# Side-chain swaps in a minibinder against an XRE family regulator

The surface we are looking at belongs to a bacterial XRE family transcriptional regulator. The binder, a helical protein of 78 residues, covered a patch formed by two helical segments and their adjoining loops, with a hydrophobic middle and charged edges.

Target sequence: MELARSGMHGFSGARLRRYRQALDMTMADLADAAEVSEATVSAWETGRAAPTPPLLKRVADVLRVTVPDLAPIQEGRMTLSDLRALAGLTQAEAARELGISATVLGRIEKGRKDYDKDRVASMAKLYGVKSSVVKAVWERDRATRQEYIRRL

Starting binder: GPEEELREYLRQIYRALLEIYIDYEDERERRRKNREGANAEEEARALEFLRRRIIRLKRLMDRLEEREKERAEEEREG

Predicted structure:
Amino acid sequence: MELARSGMHGFSGARLRRYRQALDMTMADLADAAEVSEATVSAWETGRAAPTPPLLKRVADVLRVTVPDLAPIQEGRMTLSDLRALAGLTQAEAARELGISATVLGRIEKGRKDYDKDRVASMAKLYGVKSSVVKAVWERDRATRQEYIRRL
Amino acid sequence: GPEEELREYLRQIYRALLEIYIDYEDERERRRKNREGANAEEEARALEFLRRRIIRLKRLMDRLEEREKERAEEEREG
Repeated sequence: MELARSGMHGFSGARLRRYRQALDMTMADLADAAEVSEATVSAWETGRAAPTPPLLKRVADVLRVTVPDLAPIQEGRMTLSDLRALAGLTQAEAARELGISATVLGRIEKGRKDYDKDRVASMAKLYGVKSSVVKAVWERDRATRQEYIRRL
Repeated sequence: GPEEELREYLRQIYRALLEIYIDYEDERERRRKNREGANAEEEARALEFLRRRIIRLKRLMDRLEEREKERAEEEREG
């Protein structure tokens, strides 16, 4: 599966529409509040596009819900990139906050770096989740990469 | 502080009520598709009452946030 570099994995346009309608908001109302175009909201709700992590966070804030409410990802399919996206951060933003390069973070997210206790703790703090969650996801991403390499 | 604790409490109530509303609306729609429910009008009125309370709560939370911003700005200028 190919993911758009900036698009949020697991985003549900149907859930966005349900929350918007429950609050008696038109697409124009949501667009104005989130500072995007109405066409953008329409594309999100119909599945033609997915919001970037910062835009998804902004929309969740407007509706006063959480990013997981709009992008429910099953626990067993969660990746490090997903954890970052749920926190509303681009790869560049997260790398800056963690004090590493975007290239290094990218390698971590692709499973190319071994587990690092200090970085797991920093990521957990930045992403607002338990260190055990980050550790489990890091190790799963790593295992996935090793299995892929083994099949080459 | 006490004001932040209140805002968090209201947020938790808001999210709980919103999820209840959405779940109930989904279940009501499922029952309608399968067969007409005996209390369809009563359910609709109850759901609308709940929905209006959720919207009022969101408006309250929005106003409280705006007042907090105004107070913070006034303290910087004073």

On the target, Tyr19, Ala22, Leu23 and Leu63 made up the middle. Arg18 and Asp24 bordered it along one segment, and Arg64 and Asp69 along the other. The binder's first helix lay across Tyr19 and reached Arg18, while its second ran past Leu23 to Arg64.

Nothing here was measured in a lab: the structures were predicted, and each effect was judged from the computed quality of the interface. Every variant was built on the best design so far, the baseline, and compared with it. Swaps always refer to binder positions.

## 1. Y21L

We began on the binder's first helix, where Tyr21 rested against the target's Ala22. Leucine there was expected to leave affinity about the same, so the baseline stood. Leu21 still touched Ala22, which suggested that a neighbour as small as alanine did not need an aromatic ring to cover it.

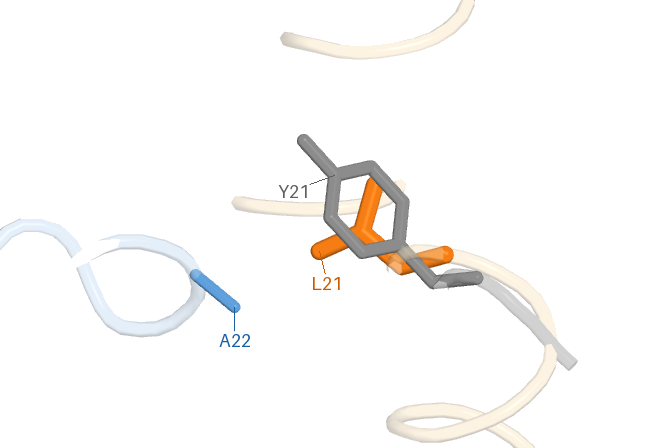
Y21L beside the target's Ala22, with the old side chain gray, the new one orange and target residues blue, as in all the close-ups. Throughout, dashed lines are the polar contacts of just the one model drawn; the description keeps to bonds found in a majority of the models.

## 2. E25Y/R51Y/K58Y

The binder's Glu25 had no lasting target contact, while its Arg51 hydrogen-bonded to the backbone of target Ala22 and paired with Asp24. Binder Lys58 lay against the target's Leu23, Leu63 and Arg64 and hydrogen-bonded to the Val62 backbone.

Together, the tyrosines were expected to reduce affinity sharply. No reliable binding arrangement emerged. Rigid rings may have been poor substitutes for flexible chains that reached backbone oxygens, though no single swap could be blamed.

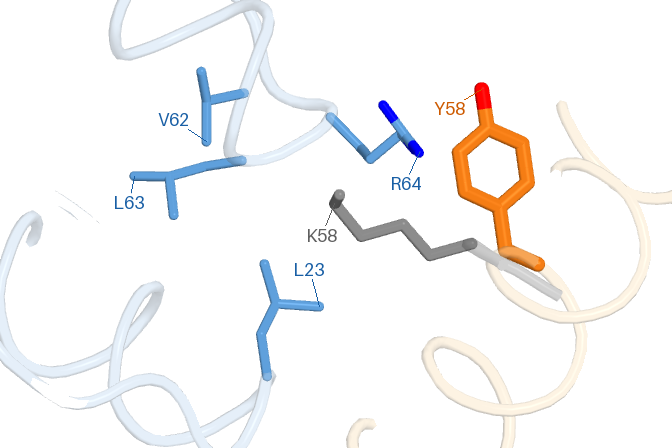
K58Y with the target's Leu23, Val62, Leu63 and Arg64.

## 3. Y14L/D26P/R51M

Binder Tyr14 sat against the target's Leu23 and Arg64 and hydrogen-bonded to the Leu63 backbone. Binder Asp26 formed a salt bridge with target Arg18, and Arg51 engaged target Ala22 and Asp24.

A large reduction in affinity was expected, and the binder could not be placed with confidence. Each swap removed a polar group from the interface, and proline might also have distorted the first helix.

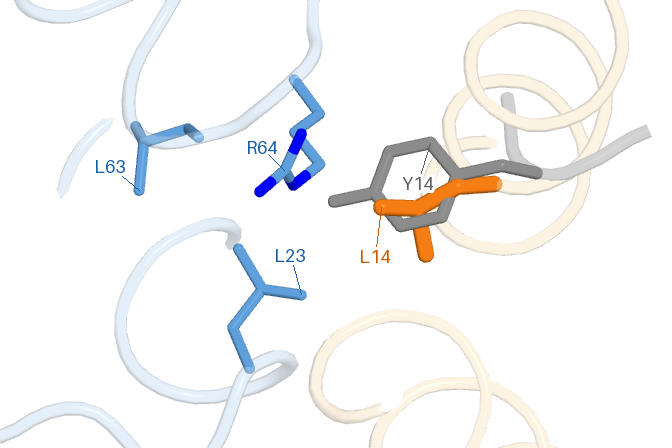
Y14L with the target's Leu23, Leu63 and Arg64.

## 4. Y14D

Here binder Tyr14 changed alone, in its spot between target Leu23, Leu63 and Arg64. Aspartate was expected to reduce affinity greatly, and the modelled complex became uncertain. A nearby arginine might seem a natural partner for an acid, but aspartate was probably too short to replace the ring's packing, and it cannot normally donate a hydrogen bond to a backbone oxygen.

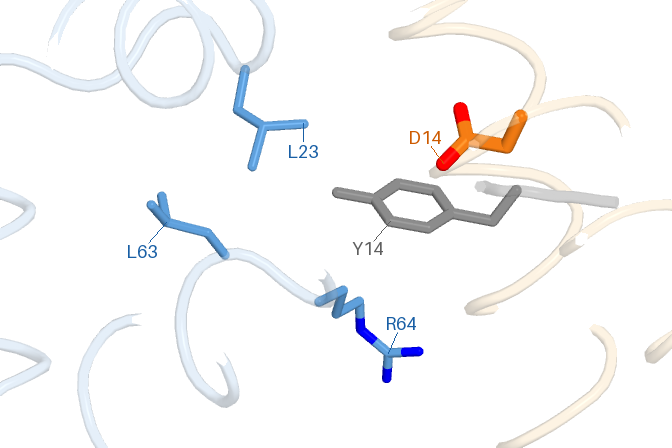
Y14D with the target's Leu23, Leu63 and Arg64.

## 5. L18K

One turn along, binder Leu18 leaned on the target's Tyr19. With lysine in its place, affinity was expected to fall steeply, and no dependable pose was found. The position faced the hydrophobic middle of the patch, so the likely cost was burying a charge with no partner to offset its loss of water.

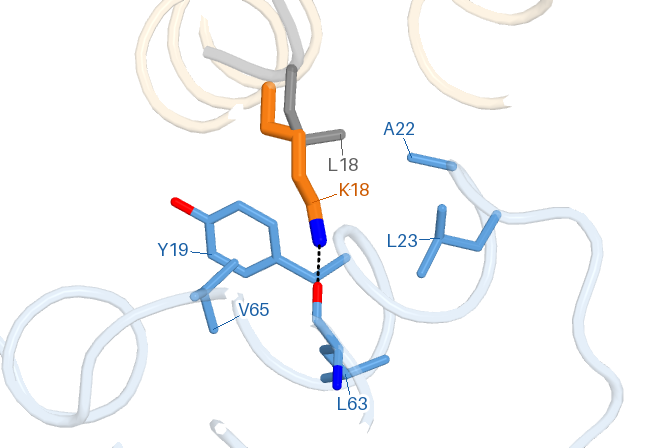
L18K with the target's Tyr19, Ala22, Leu23, Leu63 and Val65.

## 6. E65Q

On the second helix, binder Glu65 made a salt bridge with target Arg64. No real change in affinity was expected from glutamine, and the swap was not kept. Gln65 hydrogen-bonded to Arg64 and lay against it. A neutral polar group apparently sufficed, perhaps because binder Asp62 offered the same arginine a negative charge.

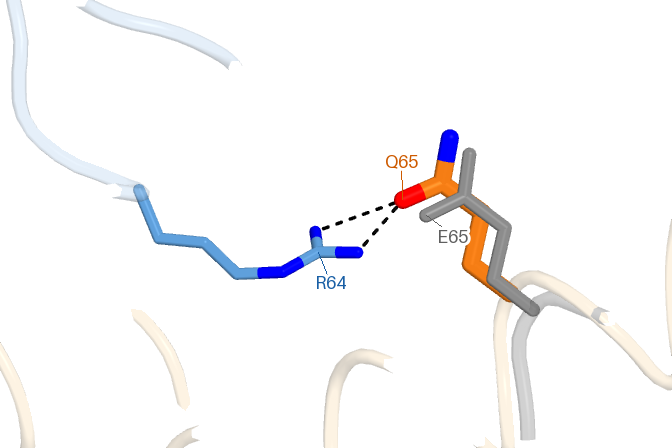
E65Q beside the target's Arg64.

## 7. R15D

Binder Arg15 touched the target's Thr66 and paired with its Asp69. Reversing the charge was expected to make little difference to affinity, and the baseline stayed.

Asp15 only grazed target Arg64. Several contacts elsewhere faded, including the hydrogen bond from binder Glu19 to target Tyr19, while binder Glu25 came to rest on target Arg18. The Asp69 salt bridge therefore seemed dispensable, as ion pairs exposed to water often are.

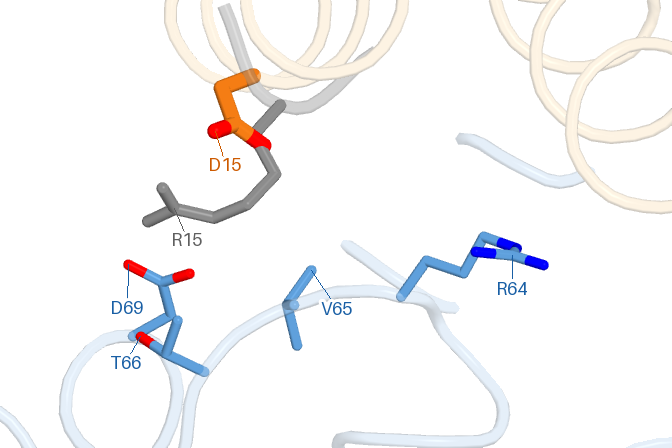
R15D with the target's Arg64, Val65, Thr66 and Asp69.

## 8. I13E

Ile13, on the binder's first helix, had no consistent contact with the target. Glutamate there was expected to enhance affinity, and this variant became the baseline.

Glu13 did not engage the target either, but other contacts shifted. Binder Glu29 paired with target Arg18, Glu25 leaned on that arginine, and Tyr21 reached target Gln21. Binder Arg15 left target Thr66, and Arg51 lost its bridge to target Asp24. The effect was presumably indirect, perhaps a small adjustment of the helix, and the contacts did not reveal its cause.

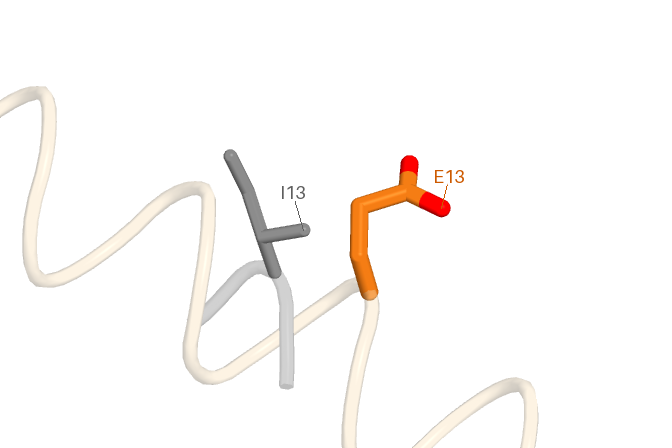
I13E, with no target residue close enough to be drawn.

## 9. R15H/I22W/E65Q

In the new baseline, binder Arg15 paired with target Asp69, Ile22 lay against target Arg18 and Tyr19, and Glu65 paired with target Arg64. Changing them together was expected to reduce affinity substantially.

His15 touched target Val65, Trp22 kept the isoleucine's neighbours, and Gln65 hydrogen-bonded to Arg64. Binder Glu19 also lost a salt bridge to the target's own Arg15. Because single swaps at 15 and 65 had been tolerated, tryptophan's bulk was the leading suspect, though it was never tested alone.

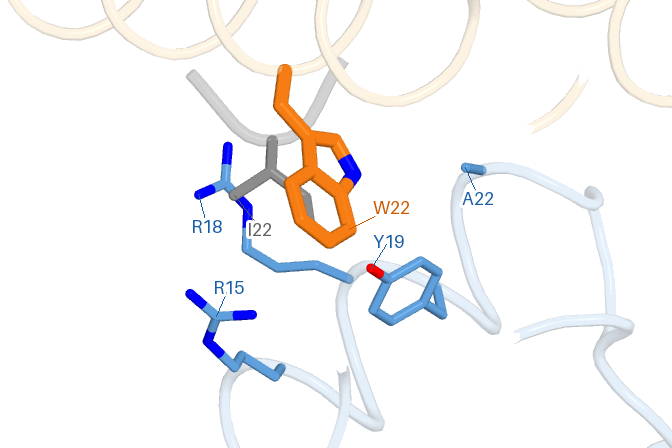
I22W with the target's Arg15, Arg18, Tyr19 and Ala22.

## 10. Y14W

This swap put a larger aromatic in place of binder Tyr14, which touched target Leu23 and Arg64 and bonded to the Leu63 backbone. The expected result was a large reduction in affinity.

Trp14 still met Leu23 and Arg64, but the backbone hydrogen bond was gone, as was binder Glu29's bridge to target Arg18. Taken with Y14D, this suggested that the site needed tyrosine's particular shape, with a hydroxyl held at the far end of a ring.

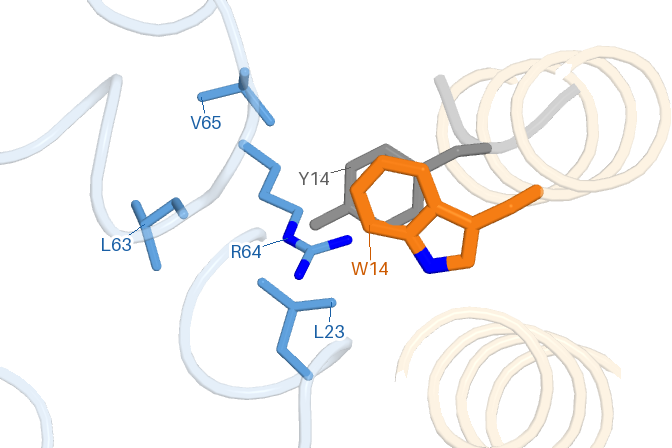
Y14W with the target's Leu23, Leu63, Arg64 and Val65.

## 11. I22L/R51Q/E66A

Binder Ile22 rested on target Arg18 and Tyr19, Arg51 by now only leaned on target Ala22, and Glu66 had no regular target partner. The combination was expected to enhance affinity, so it was carried forward, along with I13E, as the baseline.

Leu22 kept its packing and added a backbone hydrogen bond with Arg18. Gln51 hydrogen-bonded to the backbone of target Gln21 and Ala22, while Ala66 stayed out of contact. Binder Glu25 also formed a salt bridge with Arg18. A compact amide plausibly suited the free carbonyls at the end of the target's helix, but the gain belonged to the swaps as a group.

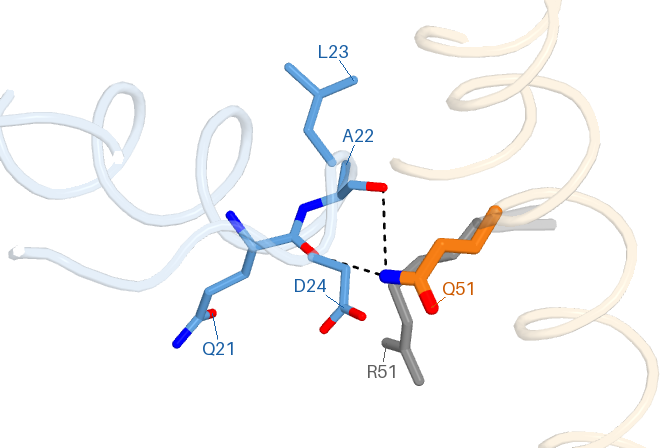
R51Q with the target's Gln21, Ala22, Leu23 and Asp24.

## 12. R15T/Y21K/K58N

Binder Arg15 paired with target Asp69, Tyr21 covered target Ala22, and Lys58 stretched along target Leu23, Leu63 and Arg64 to the Val62 backbone. Affinity was expected to drop sharply for this variant, which had no trustworthy pose. Asparagine probably lacked lysine's reach, although a new charge beside Ala22 could also have contributed.

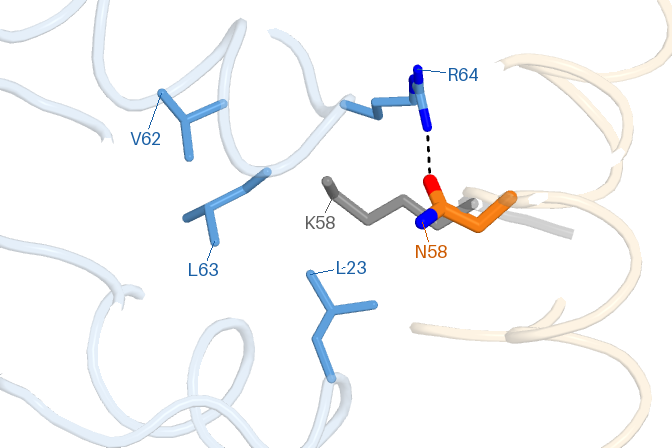
K58N with the target's Leu23, Val62, Leu63 and Arg64.

## 13. I54L

Ile54, on the binder's second helix, only brushed target Leu23. Its isomer leucine was expected to leave affinity essentially unchanged and was not adopted. Leu54 did settle against the target's Ala22 and Leu23, but this extra packing seemed to add little where other binder residues already covered both.

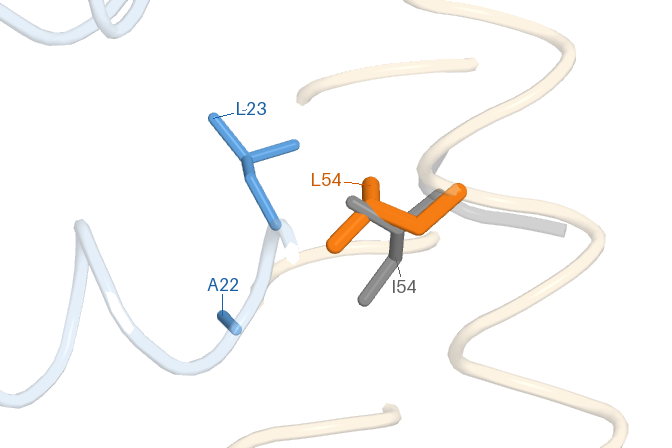
I54L with the target's Ala22 and Leu23.

## 14. L18H/L22M/Q51E

Binder Leu18 and Leu22 both touched target Tyr19, with Leu22 also engaging Arg18, and Gln51 bonded to the backbone of target Gln21 and Ala22. These swaps were expected to reduce affinity severely, and the binder's position became unreliable. Histidine brought polarity to the hydrophobic middle, and glutamate could not donate glutamine's hydrogen bonds. Either might have mattered, as might the methionine.

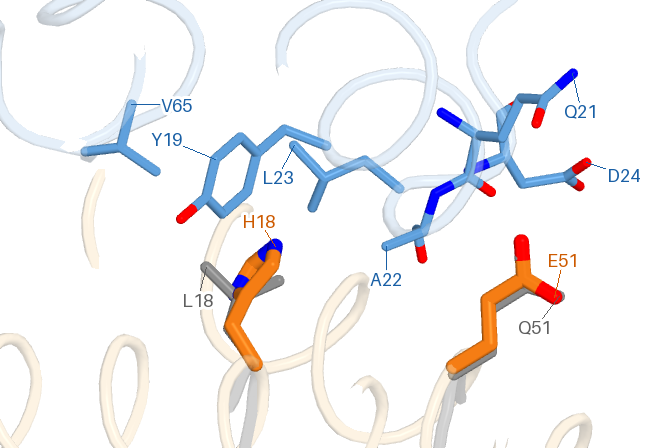
Q51E and L18H laid onto the earlier design's pose, with the target's Tyr19, Gln21, Ala22, Leu23, Asp24 and Val65.

## 15. M61W

Binder Met61 lay along target Arg64. With tryptophan there, affinity was expected to hold roughly steady, and the baseline remained. Trp61 also lay against the arginine, while binder Glu65 lost its salt bridge to it. This edge apparently had room for a large ring without rewarding it.

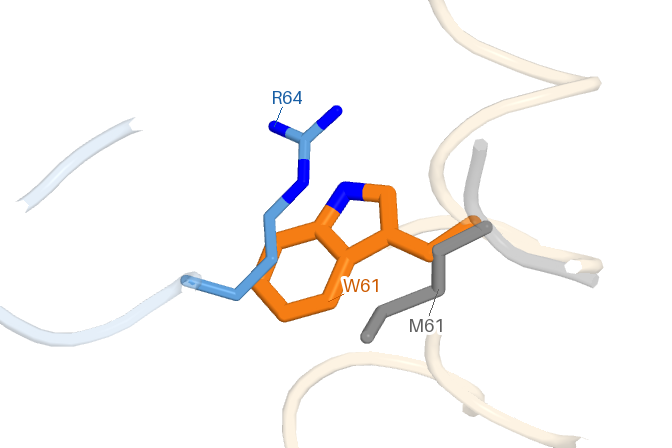
M61W beside the target's Arg64.

## 16. E25Q/D26E/M61A

Binder Glu25 and Asp26 each formed a salt bridge with target Arg18, and Met61 touched target Arg64. The variant was expected to reduce affinity, though less drastically than the earlier losses.

Gln25 only skimmed target Arg18 and Gln21, and Glu26 touched Arg18 without pairing. Ala61 stayed against Arg64, with a backbone hydrogen bond. Binder Glu29 picked up a bridge to Arg18, but Leu22 lost its hydrogen bond there and Gln51 let go of target Ala22. A looser grip around Arg18 was a plausible cause, although M61A could not be excluded.

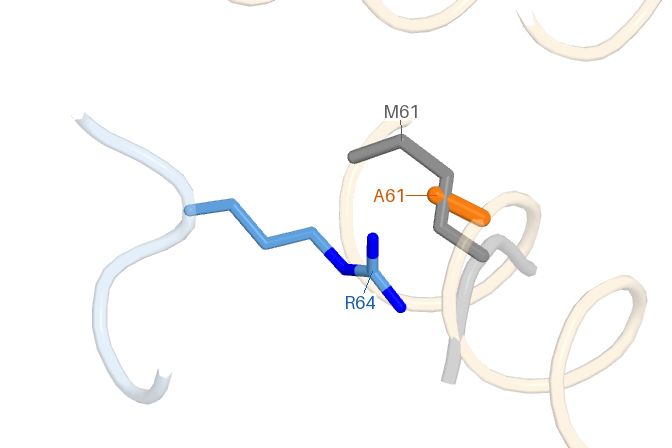
M61A beside the target's Arg64.

## 17. Y14D/R15K/M61W

Binder Tyr14 occupied its niche by target Leu23, Leu63 and Arg64, with Arg15 paired to target Asp69 and Met61 against Arg64. A steep reduction in affinity was expected, and no convincing complex was modelled. Y14D had done the same alone on the starting design, whereas M61W had been neutral, so losing the tyrosine was probably explanation enough.

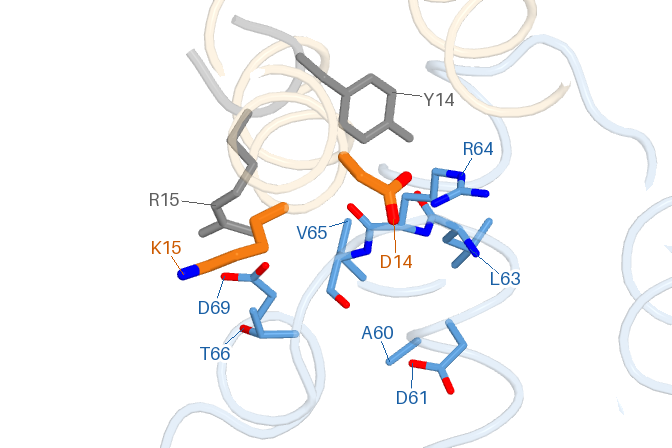
R15K and Y14D laid onto the earlier design's pose, with the target's Ala60, Asp61, Leu63, Arg64, Val65, Thr66 and Asp69.

## 18. L22Q/E25I/D26S

Binder Leu22, Glu25 and Asp26 all engaged target Arg18, and the leucine also touched Tyr19. Replacing them was expected to reduce affinity greatly, and the pose could no longer be trusted. The variant stripped acids from around Arg18 and put a polar group beside Tyr19, so lost charge pairing and poorer packing may both have played a part.

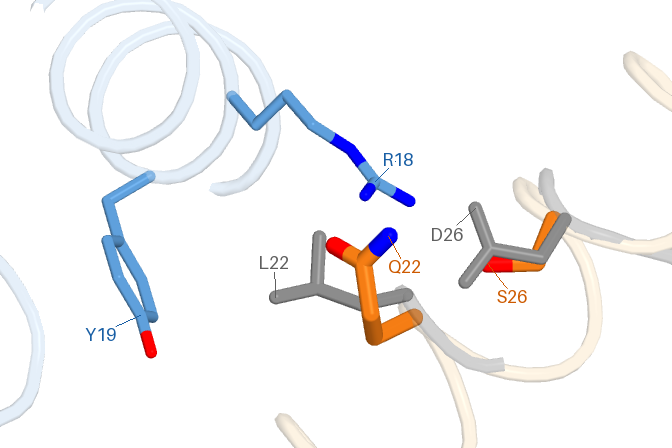
L22Q and D26S laid onto the earlier design's pose, with the target's Arg18 and Tyr19.

## What the predictions favored

The best design came from variant 11 and carried I13E/I22L/R51Q/E66A. Its modelled interface was confident, and it was expected to enhance affinity over the start.

Final binder: GPEEELREYLRQEYRALLEIYLDYEDERERRRKNREGANAEEEARALEFLQRRIIRLKRLMDRLEAREKERAEEEREG

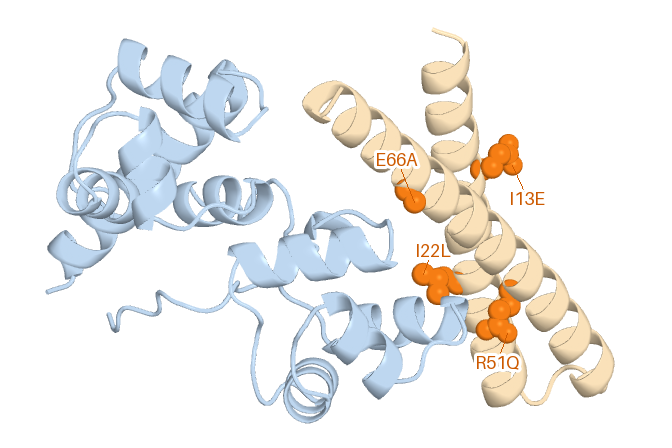
The whole final complex, with the target pale blue, the binder pale orange and the side chains that differ from the start as orange spheres.

Single swaps gave the clearest lessons. The predictions favored tyrosine at binder position 14, packed between target Leu23 and Arg64 and bonded to the Leu63 backbone, and hydrophobic leucine at 18 against target Tyr19. They also favored glutamate over isoleucine at 13, away from the target.

Combined swaps pointed, less firmly, to a medium aliphatic side chain at 22, acids at 25 and 26 facing target Arg18, glutamine at 51 for the target's exposed backbone, and lysine's long reach at 58. Binder Ile55 on target Leu23 and Asp62 on target Arg64 persisted but were never varied. Positions 15, 21, 54, 61 and 65 each tolerated a swap.

On this computed evidence, the things to avoid were replacing Tyr14, even with another aromatic, putting charge into the hydrophobic middle, and probably crowding position 22 or removing the acids around the target's Arg18.